Engineer: This site offers an exposed strand edge, with backbone groups to pair and greasy side chains bordered by charges. How does a binder satisfy all three? The target is a winged helix-turn-helix transcriptional regulator from Candidatus Verstraetearchaeota.

Its sequence is: MSRLLKKYIKSIIEVYLLDGRIIRGRLVQIDEETMDIFLENCIDSEGRSSPATVIMGGSVLYINILSPPSKETLEDRILRILANNSNITIAEIAKILNIKPSSVRSAISRLKKKGLLFGNEANIEKNK

The starting 66-residue minibinder is: DWVDPELELVRMTRLSPNIYQTEYLFTLEGVPFRLIMPPITGEPREATFRIRRDGRRYTVEFTVRN

A model of the two together, with the target as the first chain:
């Protein structure tokens, strides 16, 4: 089973937990022996977001694969920046990524629609 | 190098009369992580967690026990 899941690193997956919760995120790493799962850019069925989640293999009921593996997108780069930089502005993100602020705003809008932003991140304000 | 981050228990779920699952928060290099431990028999009273970044991969060791 773990060998099959390695093909889906960078895919969006849903992990169904024994406690009835569902955690959705991008698969970063899976341990082939333990089935420990490392996710990034997560949201759970209670609406809680996290930049990173480690799920020990004994906690998992089953897994759904929601997307094929993909290259890191602009949205993924923004999520990584937000996960590592509290209170960062759109202008600062644009400077880090060497792109237009309007492109960052568009990507933020898409992330909001997908439910992938945390509280402050969902309310990120335009900065001069 | 191995890091032994401080774990903050944020959820304990009783799955059945004597089986419990826990969830913790920890921070690694400024990034907050959620950690979901496997269920055990009896109420968990002690948990340990070690994590090492080796390039782009993580290696972990953990215990959870009554």
């Amino acid at each position: 089973m773990s060998r099959l899941l390695k093909k889906y690193i960078k895919s969006i997956i849903e992990v169904y937990l024994l406690d009835g919760r569902i955690i959705r995120g991008r698969l970063v790493q899976i341990d082939e022996e333990t089935m420990d799962i490392f996710l990034e850019n997560c949201i759970d069925s209670e609406g809680r977001s996290s930049p990173a989640t480690v799920i020990m293999g004994g906690s998992v009921l089953y897994i759904n694969i929601l997307s094929p593996p993909s290259k890191e997108t602009l949205e993924d780069r923004i999520l990584r920046i937000l996960a590592n930089n509290s209170n960062i502005t759109i202008a600062e993100i644009a400077k880090i990524l060497n792109i237009k602020p309007s492109s960052v705003r568009s990507a933020i809008s898409r992330l909001k629609k997908k439910g992938l932003l945390f509280g402050n991140e969902a309310n990120i304000e335009k900065n001069k | 190098d191995w890091v032994d981050p401080e774990l903050e228990l944020v959820r304990m779920t009783r799955l059945s009369p004597n089986i419990y699952q826990t969830e913790y928060l920890f921070t690694l290099e400024g990034v907050p992580f959620r950690l979901i431990m496997p269920p055990i028999t009896g109420e968990p009273r002690e948990a340990t967690f070690r994590i090492r970044r080796d390039g782009r991969r993580y290696t972990v060791e953990f215990t959870v026990r009554n």

Analyst: All structures and binding effects here are computed, not measured. The binder's third strand pairs with that edge, its Arg34 and Ile36 making backbone hydrogen bonds to target Ala52, Val54 and Met56.

Engineer: Binder Arg11 touches target Arg21 and forms a salt bridge with Glu46, while binder Ile36 rests against target Leu17 and Ile55. How should R11K/I36Y rank against the start?

Analyst: Below it, by prediction. Lysine keeps the salt bridge but loses the packing, and tyrosine additionally reaches target Ile23 and Thr53. Either replacement could be responsible.

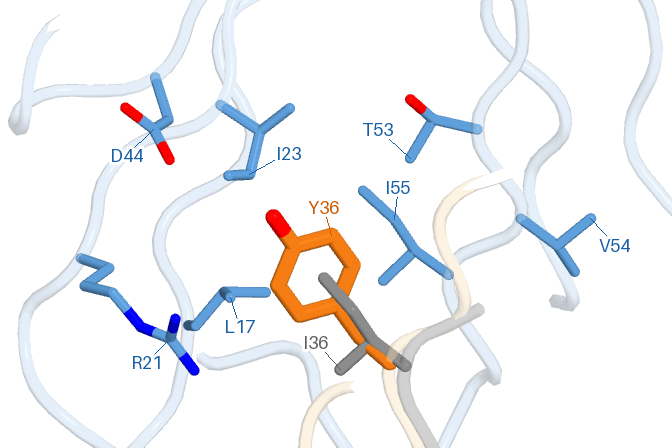
I36Y near target Leu17, Ile23 and Ile55, with the old side chain gray, the new one orange and target residues blue. In every panel, a dashed line is a polar contact in that particular model; the text follows the consensus of the predictions, so the two can differ.

Engineer: Binder Pro39 touches target Leu18. Binder Tyr58 lies against target Phe38 and makes a backbone hydrogen bond to Gln29. Describe how P39Q/Y58N binds.

Analyst: More weakly than the start, as modelled. Neither new residue holds a lasting contact, and the binder shifts, plausibly because two rings that supply packing give way to polar amides.

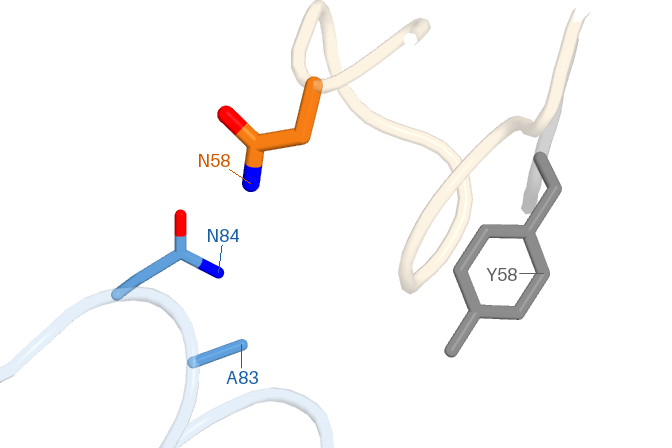
Y58N, with the old binder laid onto the new pose, beside target Ala83 and Asn84.

Engineer: Binder Glu23 pairs with the charge of target Arg21, and binder Phe33 covers target Ala52 and Val54. After E23Q/F33L, is binding more or less avid?

Analyst: Far less avid, the predictions suggest. No reliable arrangement emerges, so new contacts cannot be read. Losing the charge, the ring or both may be the cause.

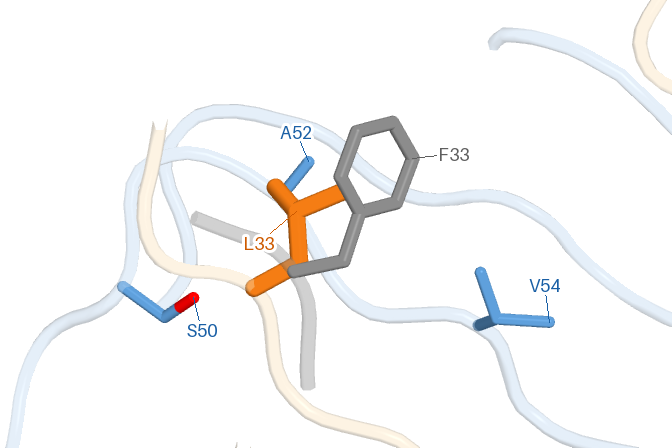
F33L with target Ser50, Ala52 and Val54.

Engineer: Binder Arg56 only grazes target Gln29, and binder Tyr58 meets target Gln29 and Phe38. Where does R56K/Y58F rank?

Analyst: About level in predicted binding, so the start remains the incumbent. Lysine makes no stable contact, while phenylalanine preserves both of tyrosine's, suggesting that the hydroxyl is dispensable.

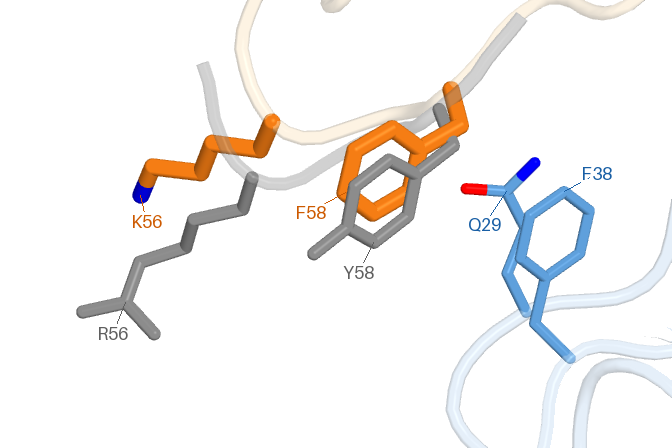
R56K/Y58F with target Gln29 and Phe38.

Engineer: Binder Phe33 sits on target Ala52 and Val54, and binder loop residue Pro38 on target Met56 and Gly58. How does F33W/P38I bind by comparison?

Analyst: More tightly, as computed, and it becomes the incumbent. Tryptophan adds target Phe38 and Thr53, while isoleucine keeps only Met56. The larger ring probably covers this hydrophobic patch better, though the pair does not separate the effects.

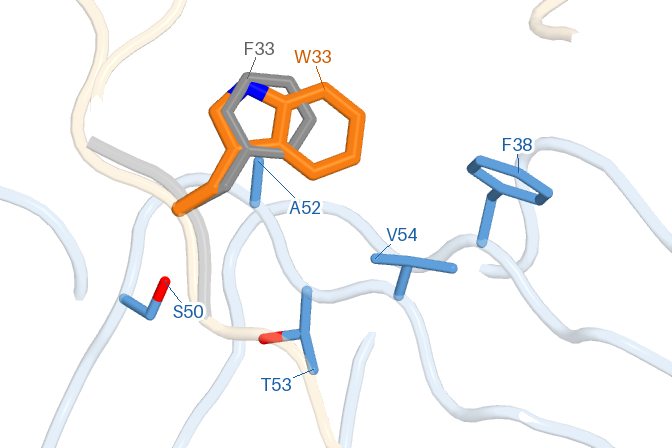
F33W with target Phe38, Ala52, Thr53 and Val54.

Engineer: In the binder's second strand, Gln21 hydrogen-bonds to target Asp19 and Ser59. Binder Met37 makes a backbone bond to that serine. Is Q21I/M37A more or less avid?

Analyst: More avid, the model suggests, and both replacements carry forward. Isoleucine lies against the same two residues without hydrogen bonds, alanine keeps the backbone bond, and binder Thr13 gains a hydrogen bond to target Asp19. Nonpolar packing may suit position 21, or shedding a flexible methionine may help.

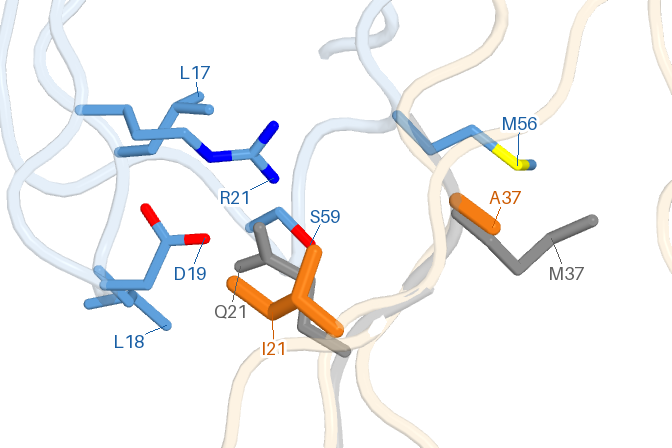
Q21I/M37A with target Leu18, Asp19, Met56 and Ser59.

Engineer: Binder Ile38 touches target Met56, while Thr48, in the binder's fourth strand, has no regular partner. How should I38P/T48R rank?

Analyst: Above the incumbent in predicted binding, so it takes over. The restored proline still touches target Met56, as binder Val60 now does, and arginine stays off the interface. Proline may stiffen the loop, but the contacts do not clearly explain the gain.

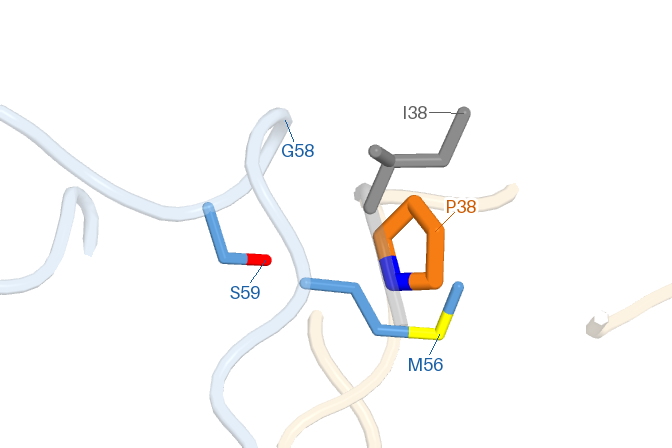
I38P with target Met56, Gly58 and Ser59.

Engineer: Binder Trp33 spans target Phe38 and Ala52 through Val54, and binder Leu35 meets target Val54 and Met56. Describe how W33K/L35W binds.

Analyst: Far more weakly, by prediction, with no trustworthy placement on the target. Lysine would bring charge to a greasy patch, and tryptophan at 35 might crowd the paired strands.

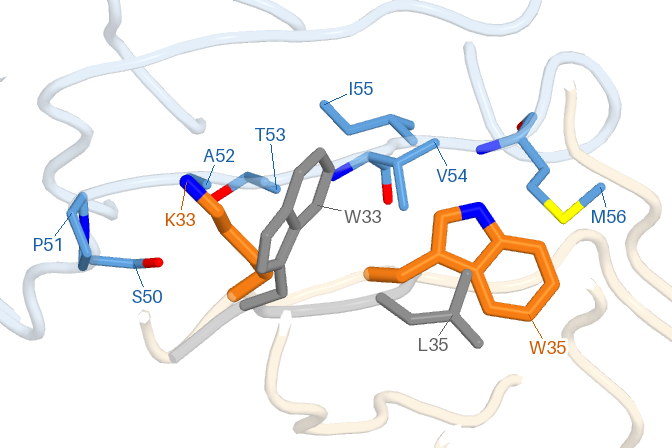
W33K/L35W laid onto the earlier design's pose, with target Ala52, Val54 and Met56.

Engineer: Binder Ile36 nestles among target Leu17, Ile23 and Ile55, and binder Glu61 skims target Met56. After I36W/E61R, is binding more or less avid?

Analyst: Less avid, as modelled. Arginine still only skims. Tryptophan adds target Arg21 and Thr53 and hydrogen-bonds to Asp19, but that aspartate loses its bond to binder Thr13 and its packing with binder Leu15. As with tyrosine here, extra bulk may disturb neighbouring contacts.

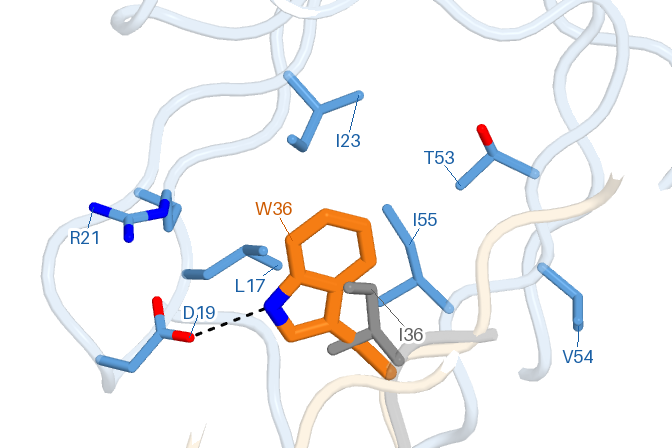
I36W with target Leu17, Asp19, Arg21 and Ile23.

Engineer: Binder Trp33 covers the patch around target Val54, and binder Arg57 brushes target Gln29. Where does W33F/R57I rank?

Analyst: Far below the incumbent, by prediction. Phenylalanine holds only target Phe38 and Ala52, and isoleucine has no lasting partner. The binder shifts, and its loop loses contacts with target Gly58 and Ser59. The smaller ring may anchor less well, though R57I could contribute.

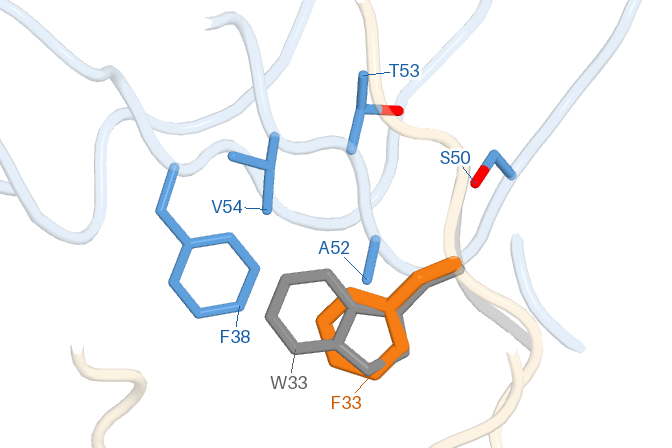
W33F with target Phe38, Ala52, Thr53 and Val54.

Engineer: Binder Pro32 leans on target Pro51, beside the patch under binder Trp33. How does P32A/W33L bind?

Analyst: More weakly, as computed. Alanine hardly reaches the target, and leucine meets only target Pro51 and Ala52. Reduced hydrophobic coverage is the likely cost.

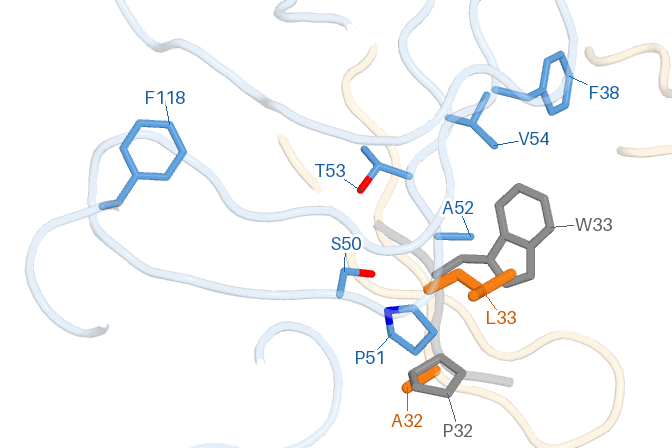
P32A/W33L with target Phe38, Pro51, Ala52 and Val54.

Engineer: D4N/W33F changes binder Asp4, a loop residue with no persistent target contact, along with that tryptophan. More or less avid?

Analyst: Less avid, it appears from the model. Asparagine also stays clear, while phenylalanine keeps target Ala52 and Val54 but loses Phe38 and Thr53. With position 4 off the interface, this points more directly to tryptophan's reach.

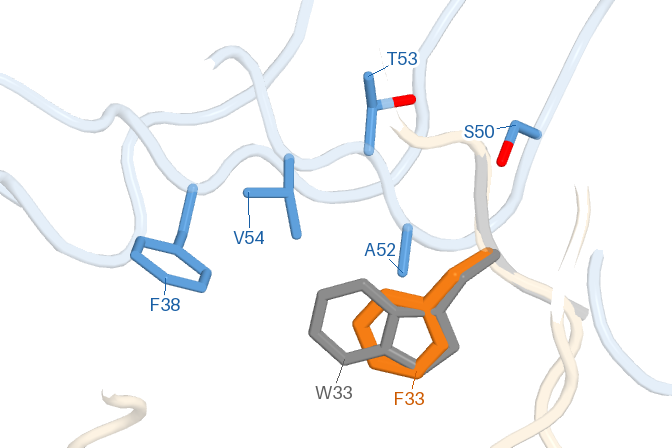
W33F beside target Phe38, Ala52 and Val54.

Engineer: Thr13, in the binder's first strand, touches and hydrogen-bonds to target Asp19. Binder Glu61 grazes target Met56. How should T13S/E61I rank?

Analyst: Roughly level in predicted binding, so the incumbent stays. Serine preserves both interactions, and isoleucine finds no stable partner. A hydroxyl seems sufficient at 13.

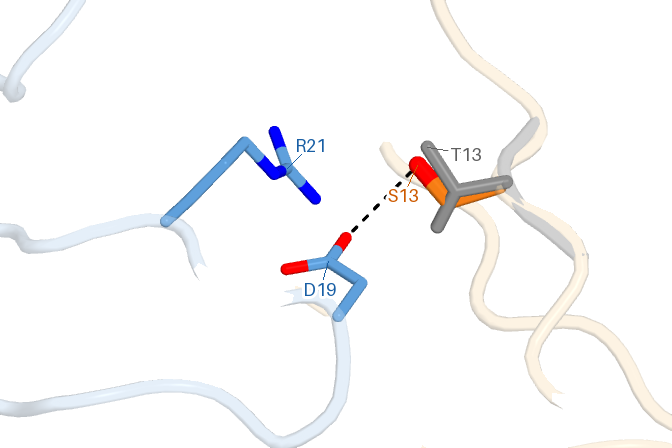
T13S with target Asp19 and Arg21.

Engineer: Binder Leu15 rests on target Leu18 and Asp19, and binder Pro32 on target Pro51. Describe how L15V/P32S binds.

Analyst: Much as the incumbent does, by prediction, and it is not kept. Valine retains both partners, while serine only brushes target Ser50 through Ala52. Proline's packing therefore looks nonessential.

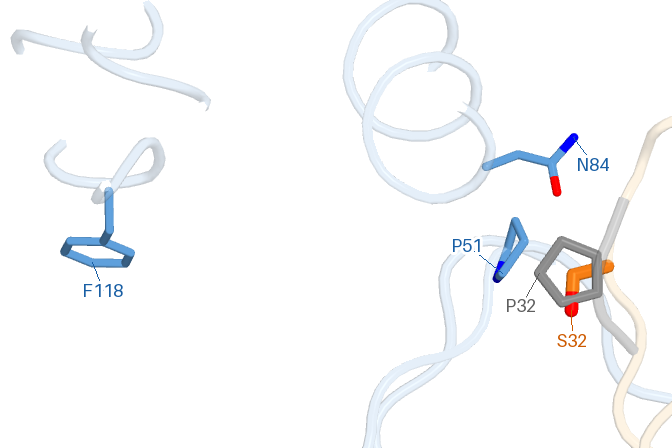
P32S with target Pro51, Asn84 and Phe118.

Engineer: Binder Ile21 now touches target Leu18, Asp19 and Ser59, while binder Arg56 skims target Gln29. Is I21L/R56M more or less avid?

Analyst: Apparently neither; modelled binding looks unchanged, and the incumbent stands. Leucine keeps target Asp19 and Ser59, and methionine remains peripheral. Either branched hydrophobic residue seems acceptable at 21.

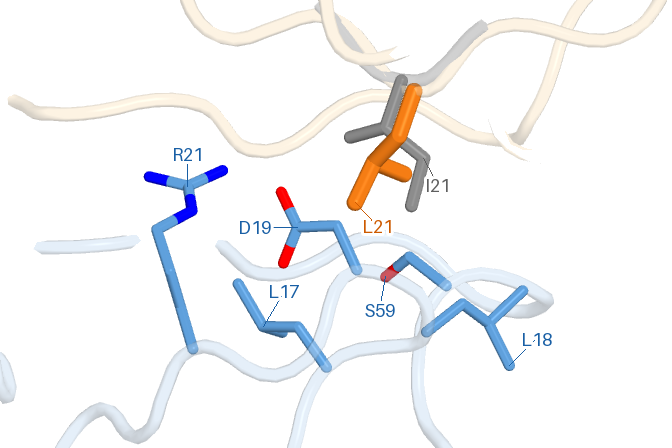
I21L with target Leu18, Asp19 and Ser59.

Engineer: I21Q/W33F changes that same isoleucine and the binder tryptophan over target Phe38 and Val54. Where does it rank?

Analyst: Far below the incumbent, as computed. Glutamine hydrogen-bonds to target Asp19 but loses Leu18 and Ser59, and binder Thr13 loses its hydrogen bond. Phenylalanine covers only target Ala52 and Val54. Losses at the two patches probably add up.

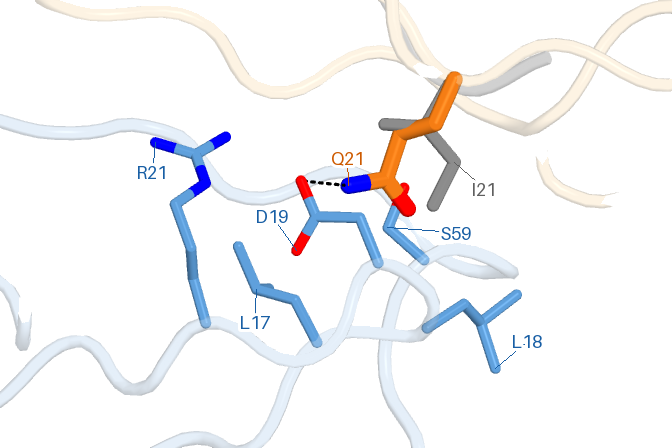
I21Q, with the old binder laid onto the new pose, near target Leu18, Asp19 and Ser59.

Engineer: Binder Ala37 makes a backbone bond to target Ser59, which binder Ile21 also touches. How does I21Q/A37M bind?

Analyst: Far more weakly, by prediction. Methionine keeps that bond, glutamine again replaces binder Thr13 in bonding to target Asp19, and binder Pro39 leaves target Gly58 and Ser59. Glutamine is the recurring suspect, but no variant changes it alone.

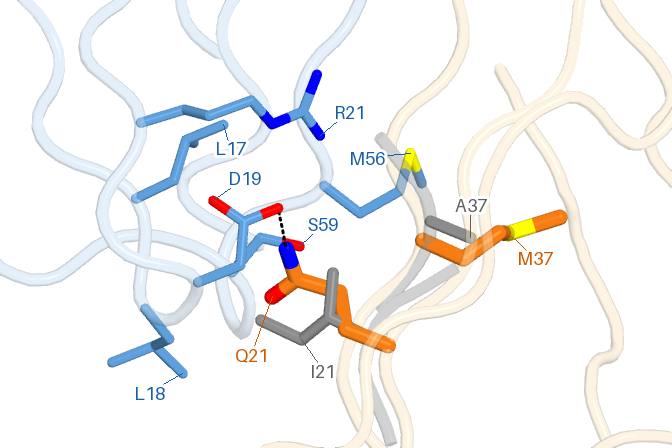
I21Q/A37M with target Leu18, Asp19, Met56 and Ser59.

Engineer: Which design is best overall?

Analyst: The incumbent carrying Q21I/F33W/M37A/T48R, which has a confidently modelled interface and is predicted to bind far better than the start.

Its sequence is: DWVDPELELVRMTRLSPNIYITEYLFTLEGVPWRLIAPPITGEPREARFRIRRDGRRYTVEFTVRN

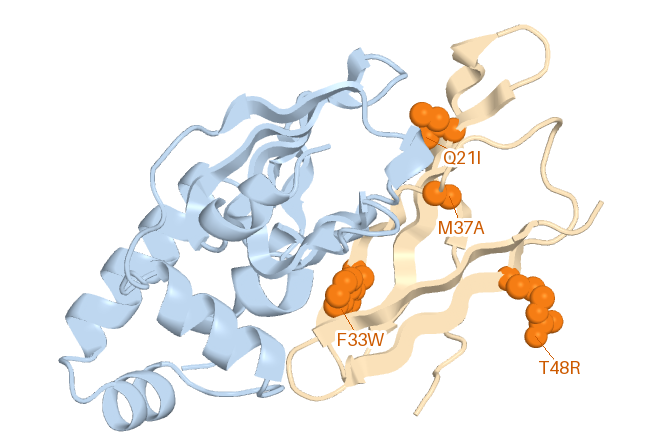
The whole final complex, with the target pale blue, the binder pale orange and side chains that differ from the start as orange spheres.

Engineer: What does this target want from a binder?

Analyst: The predictions favor backbone pairing through binder positions 34 and 36, surrounded by fitted hydrophobic side chains. That means tryptophan at 33 over target Phe38 and Ala52 through Val54, leucine at 35, isoleucine at 36, and an aromatic ring at 58. Near target Asp19, they favor isoleucine or leucine at binder 21 and a hydroxyl at 13. The best design also has Ala37, Pro38 and Pro39 in its loop, and keeps Glu23 opposite target Arg21 and Arg48.

Because replacements come in pairs, these preferences are inferences. On the binder, the predictions argue against smaller or charged residues at 33, bulky aromatics at 35 or 36, glutamine at 21, neutralizing Glu23, and amides at 39 and 58.